The target is Head protein: MAKKLKVVIVTPQIEKNLSWVALQGTNDIYGHKYLLTDDGKKHEIIGRATQSVEANKKKIVDLLIKGKFDYSSAELV

The starting design was a 90-residue minibinder: GLIFDLEEIRESFVEYLDELRDFISERDREEARRLFEGVLEEVRNNPSIFNESPIVPRPINLPSARIYAVFRAVGGRVYLKRLVVIRPEN

Modelled complex:
């Protein structure tokens, strides 16, 4: 069963139709291709930032998706 | 001038690049290592790039992705803060 993770902050880049999504609750980001939201929609992960030491301690990962992201939680799938 | 611990910066680049192994092929990661040396030399020779911001991204263009090597100047020293990877748009 996939773990539902908290969306901490969303930083939109409206002119590029992209959103940076900060998820909290895991450091295990390898092999996942989508954010699955409660409406059943899969949002493709098209970019990522490497984690700082501080981000690793807080279990925060930064993921880039296409479009707007107006959700408070998501699963890594 | 700014101080660069080149061994530390190179080690950070290798570790960060390995974090991105599911986005960037092994072949492209090898190319990225070669290209990074040129980027690092450019940053070392042009410290004025930090005049307007202590955080300066530098692009590395690969066939399957674009990487930004994000440098940070703090306390007179330069660090490699992170890598950002973005898949190219179709």
């Amino acid at each position: 069963m996939a773990k539902k993770l908290k969306v901490v902050i969303v930083t939109p880049q409206i002119e590029k139709n992209l959103s940076w999504v900060a998820l909290q609750g895991t450091n295990d980001i390898y092999g996942h291709k989508y954010l699955l939201t409660d409406d059943g929609k899969k949002h493709e992960i098209i970019g990522r930032a490497t984690q700082s030491v501080e981000a690793n301690k807080k279990k925060i990962v930064d993921l880039l998706i296409k479009g707007k992201f107006d959700y408070s939680s998501a699963e890594l799938v | 001038g700014l101080i660069f611990d080149l061994e530390e910066i190179r080690e950070s680049f290798v570790e960060y690049l390995d974090e991105l192994r599911d986005f960037i092929s092994e072949r492209d990661r090898e190319e990225a290592r070669r290209l990074f040396e040129g980027v690092l030399e450019e940053v070392r020779n042009n410290p004025s790039i930090f005049n307007e911001s202590p955080i300066v991204p530098r692009p590395i263009n690969l066939p399957s992705a674009r990487i930004y090597a994000v440098f940070r100047a703090v306390g007179g020293r330069v660090y490699l803060k992170r890598l950002v990877v973005i898949r190219p748009e179709n």

None of these binders was made or tested, so all structures and effects on binding are predictions.

## Variant 1: R87F

R87F against the starting design, on predicted binding: advantage to the starting design. The binder's loop residue R87 had formed a salt bridge with target E44 and a backbone-to-backbone hydrogen bond with target I46. The variant could not be placed reliably, but phenylalanine's inability to pair with a negative charge is a plausible cause.

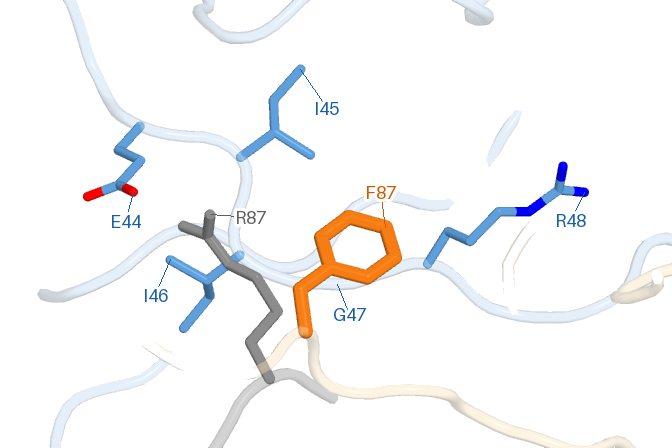
R87F near target E44 and I46, with the old side chain gray, the new one orange and target residues blue. The close-ups each come from a single predicted structure, whose polar contacts are dashed; the text goes by what most predictions agree on, which may be fewer bonds.

## Variant 2: I86G and R87Y

I86G with R87Y left the predicted hold on the target far looser than that of the working design, still the starting sequence. Binder I86, on strand 3, had rested against target L64. No trustworthy pose emerged, though glycine removes that side chain and tends to destabilize strands, while tyrosine lacks arginine's charge.

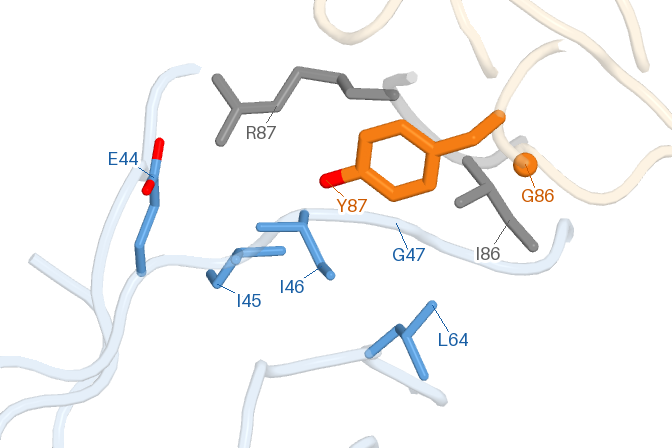
I86G and R87Y laid onto the earlier design's pose, near target E44, I46 and L64.

## Variant 3: Y16F

All told, the Y16F variant was predicted to bind more weakly. This helix 1 position still touched target T50 without its hydroxyl. However, binder E19 and L20 lost contact with T50, and E19 lost its hydrogen bond to the target's Q51 backbone. New contacts from binder R21 and F23 apparently did not compensate.

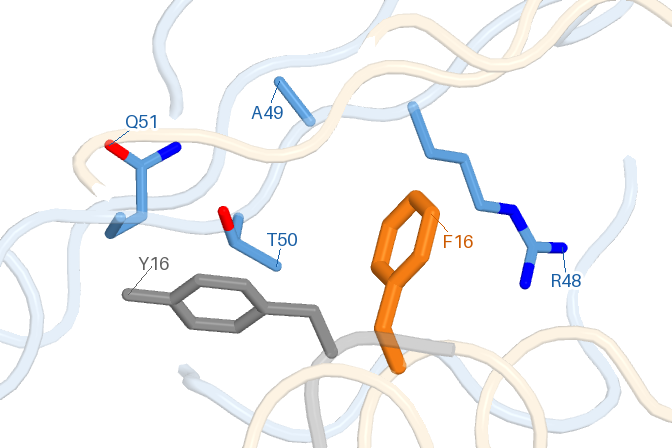
Y16F beside target T50 and Q51.

## Variant 4: Y16S and R87M

The thing to know about Y16S with R87M is that it greatly weakened the modelled interaction. Serine has much less reach toward target T50 than tyrosine, and methionine cannot form a salt bridge with target E44. Either could have mattered, and the pose was too uncertain to interpret.

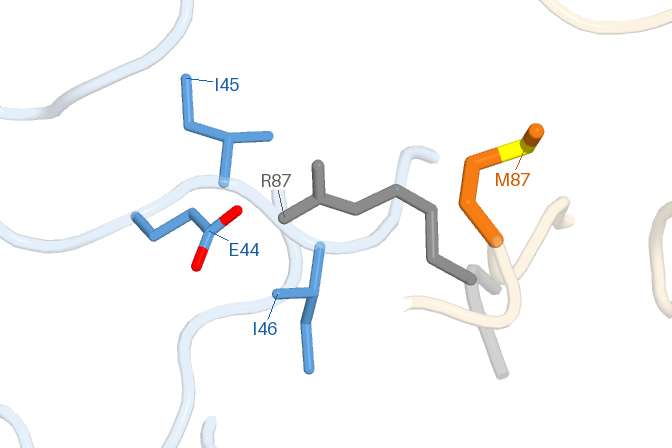
R87M beside target E44, I45 and I46.

## Variant 5: L20K and V85L

L20K with V85L against the working design: a large predicted advantage to the working design. Binder L20 in helix 1 had leaned on target T50, while V85 in strand 3 lay against target R48 and paired with its backbone. No dependable pose was found. Lysine's charge near R48 or leucine's extra bulk may have interfered.

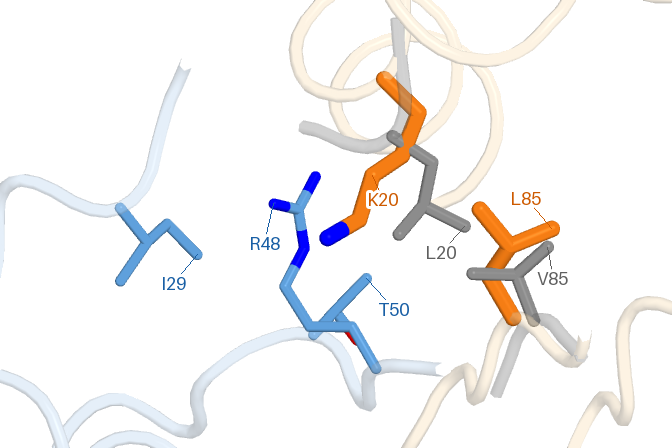
L20K and V85L laid onto the earlier design's pose, near target I29, R48 and T50.

## Variant 6: E19Q

E19Q left the binder's predicted hold tighter, and this variant became the working design. The helix 1 residue kept its contact with target T50 and its hydrogen bonds to target R48 and Q51, and its backbone gained one to target Y30. Glutamine has nearly glutamate's shape without the charge, which may have let the helix settle more favorably.

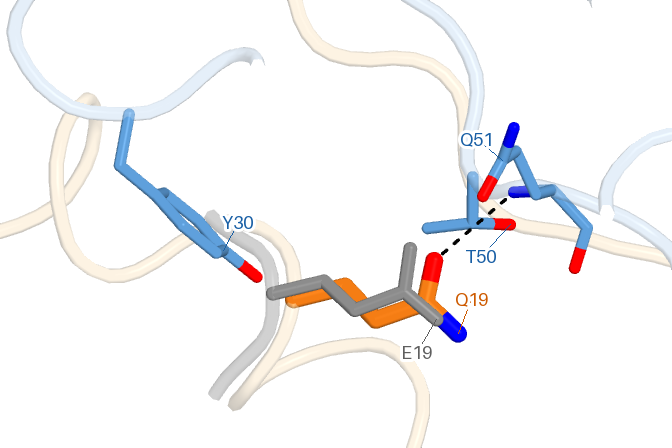
E19Q among target Y30, T50 and Q51.

## Variant 7: Q19I and R87P

Overall, the Q19I and R87P variant was predicted to bind far more weakly, and its placement was unresolved. Proline has no backbone NH and restricts the chain, so it may have disrupted position 87's pairing with target I46. Isoleucine also removed the polar amide near target Q51.

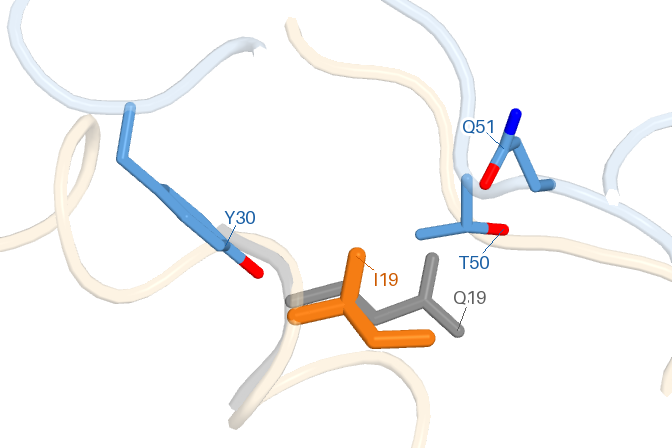
Q19I laid onto the earlier design's pose, near target Y30, T50 and Q51.

## Variant 8: R21L and R82V

The main point about R21L with R82V is that it sharply weakened the computed interaction. Binder R21, in a loop, had touched target Y30, and R82, on strand 3, had touched target A49. Shorter hydrophobic side chains may not replace those contacts, but no reliable pose was available to check.

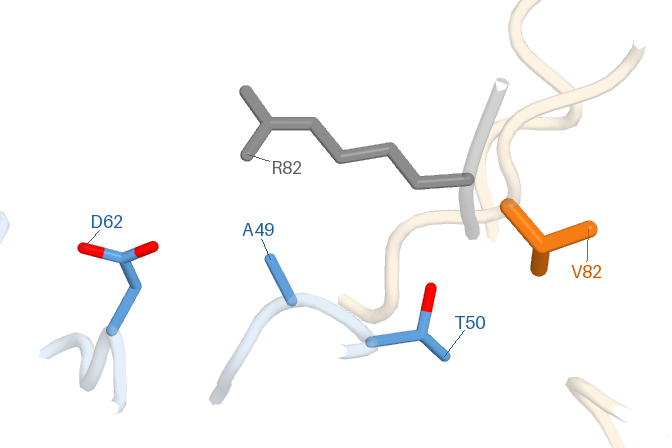
R82V laid onto the earlier design's pose, near target A49, T50 and D62.

## Variant 9: D22L and V84I

D22L with V84I versus the working design: predicted binding heavily favored the working design. Binder loop position 22 still touched target Y30 but lost its salt bridge to target R48, and binder Q19 lost its hydrogen bond to Y30. On strand 3, I84 kept valine's contacts with target W20 and A49. That casts suspicion on D22L, although neither mutation was tried alone.

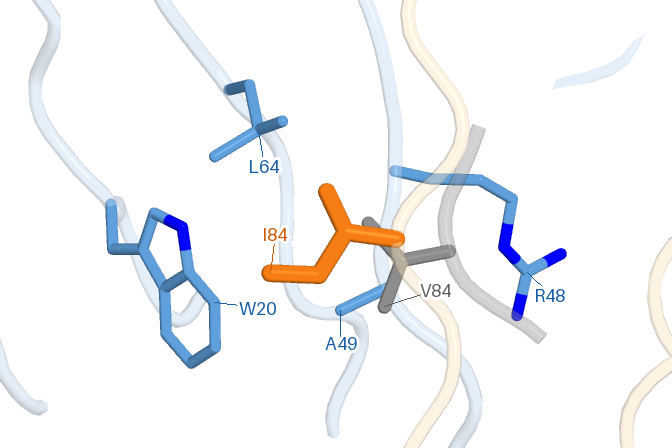
V84I beside target W20 and A49.

## Variant 10: I86R

I86R left the predicted hold about as it was, so the working design kept isoleucine. Both side chains lay against target L64, suggesting that arginine's hydrocarbon stem can stand in for a hydrophobic residue here.

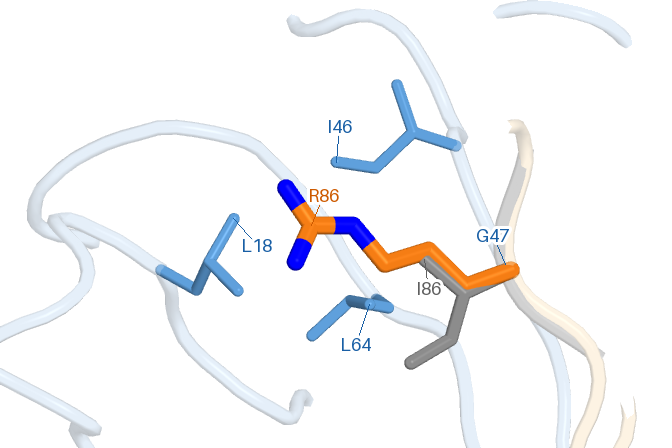
I86R near target L18, I46 and L64.

## Variant 11: R21F and L83N

Taken together, R21F and L83N gave a variant expected to bind far more weakly, with no clear pose. Binder L83, on strand 3, had both nestled against target T50 and hydrogen-bonded to it through the backbone. Asparagine is a poorer strand former and may have unsettled that pairing, though replacing binder R21 beside target Y30 could also be responsible.

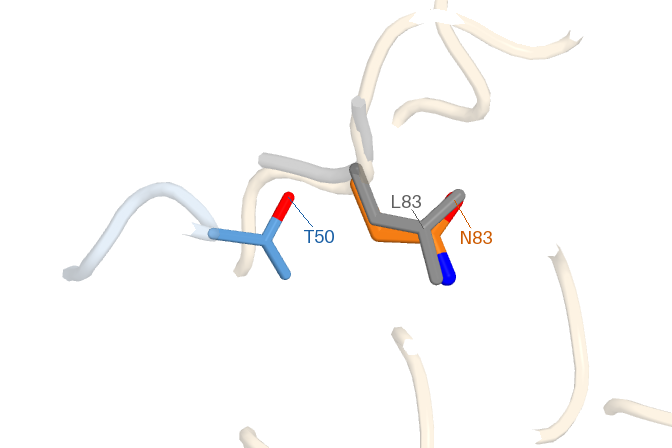
L83N beside target T50.

## Variant 12: Y16D and I24V

What matters about Y16D with I24V is that it strengthened the predicted interaction, and both mutations entered the working design. Binder D16 stayed against target T50 and added a hydrogen bond, a natural fit for a carboxylate beside threonine. Binder Q19 also gained contact with target Q51. Loop position 24 had no steady target contact before or after, but an indirect contribution remains possible.

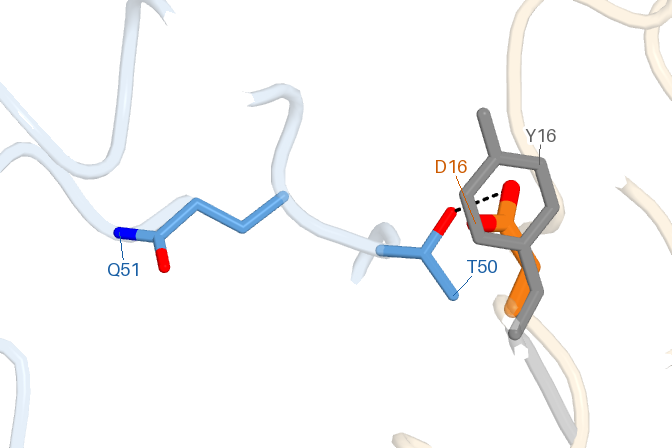
Y16D beside target T50 and Q51.

## Variant 13: L83Q and V85W

L83Q with V85W against the working design: a wide margin for the working design in modelled binding. These binder positions had paired with the backbones of target T50 and R48, respectively. The variant's contacts could not be established, but tryptophan may be too bulky to let the strands meet, and glutamine gives up leucine's hydrophobic surface.

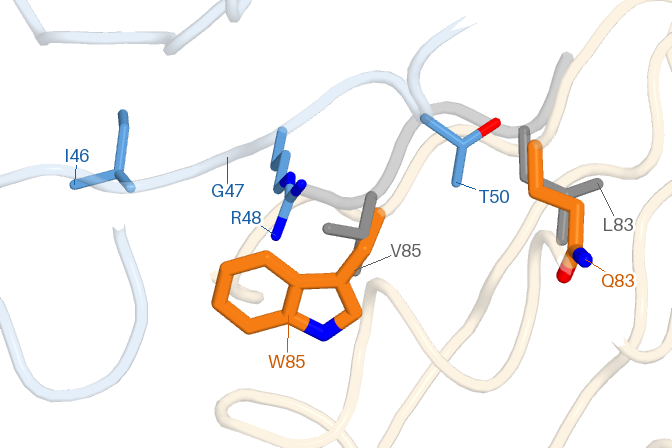
L83Q and V85W near target G47, R48 and T50.

## Variant 14: D16K and V85A

D16K with V85A left the computed hold tighter, and both were carried into the working design. Binder K16 touched target T50 without aspartate's hydrogen bond, A85 kept only its backbone bond to target R48, and Q19 no longer pressed against target Q51. These losses do not explain the improvement, and neither mutation can be credited alone.

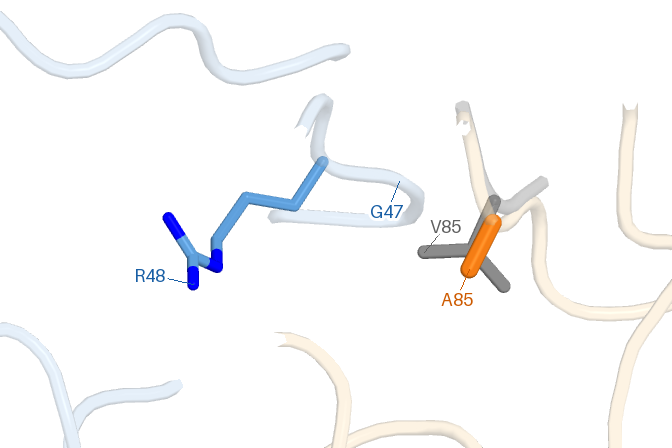
V85A beside target G47 and R48.

## Variant 15: D22L and V84L

All told, the D22L and V84L variant was predicted to bind far more weakly. Binder position 22 left target Y30 and only grazed target I29 and H32, while L84 stayed against target W20 and A49. Binder F23 and R82 gained contacts, but Q19 again lost its hydrogen bond to Y30. Both D22L variants shared that loss, hinting that aspartate helps position this stretch of the binder.

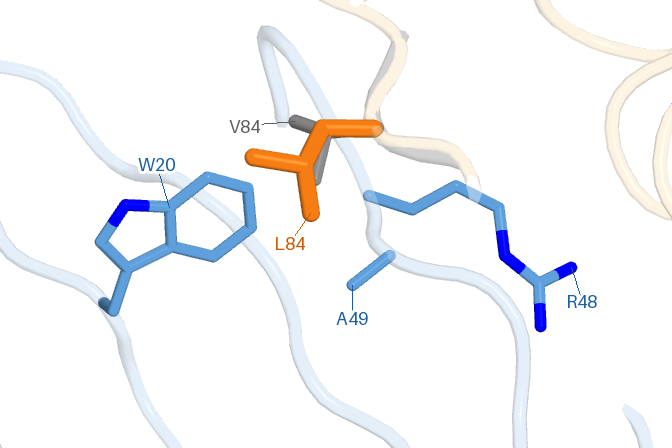
V84L beside target W20, R48 and A49.

## Variant 16: K16Y and A85V

The thing to know about K16Y with A85V is that it weakened the predicted interaction, so neither reversion was kept. Binder Y16 touched target T50 as lysine had, and V85 regained its packing against target R48. The contacts give no clear cause, and the added packing did not bring a better result.

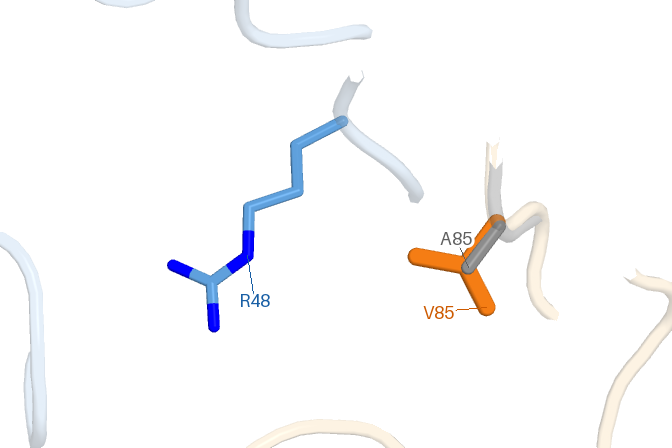
A85V beside target R48.

## The resulting design

The best design was variant 14, which carried Y16K, E19Q, I24V and V85A relative to the start. It was predicted to bind far better than the start, with a confidently modelled interface.

Its sequence: GLIFDLEEIRESFVEKLDQLRDFVSERDREEARRLFEGVLEEVRNNPSIFNESPIVPRPINLPSARIYAVFRAVGGRVYLKRLVAIRPEN

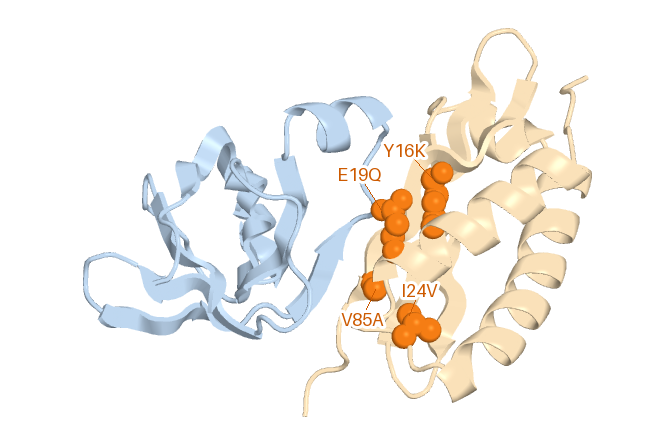
The final complex, with the target pale blue, the binder pale orange and side chains that differ from the start as orange spheres.

## What this target wants

The predictions favor a binder that pairs backbone to backbone with target T50, R48 and I46, here through positions 83, 85 and 87. Along that stretch they favor leucine at 83, valine at 84 against target W20 and A49, a small residue at 85, and arginine at 87 facing target E44. Position 86 accepted either isoleucine or arginine against target L64.

Helix 1 and the following loop carry the rest of the interface. The favored arrangement has binder K16, Q19 and L20 around target T50, binder R21 and D22 against target Y30, and binder F23 over target I46, G47 and R48. Of the retained mutations, only glutamine at 19 showed a predicted benefit in isolation. Lysine at 16 was favored together with alanine at 85.

The predictions argue against phenylalanine at 16 and against replacing R87. They also disfavor glycine at 86, bulky residues at 85, polar residues at 83, lysine at 20 and hydrophobic residues at 21 or 22, although these cautions rest on paired mutations in which the partner may share the blame.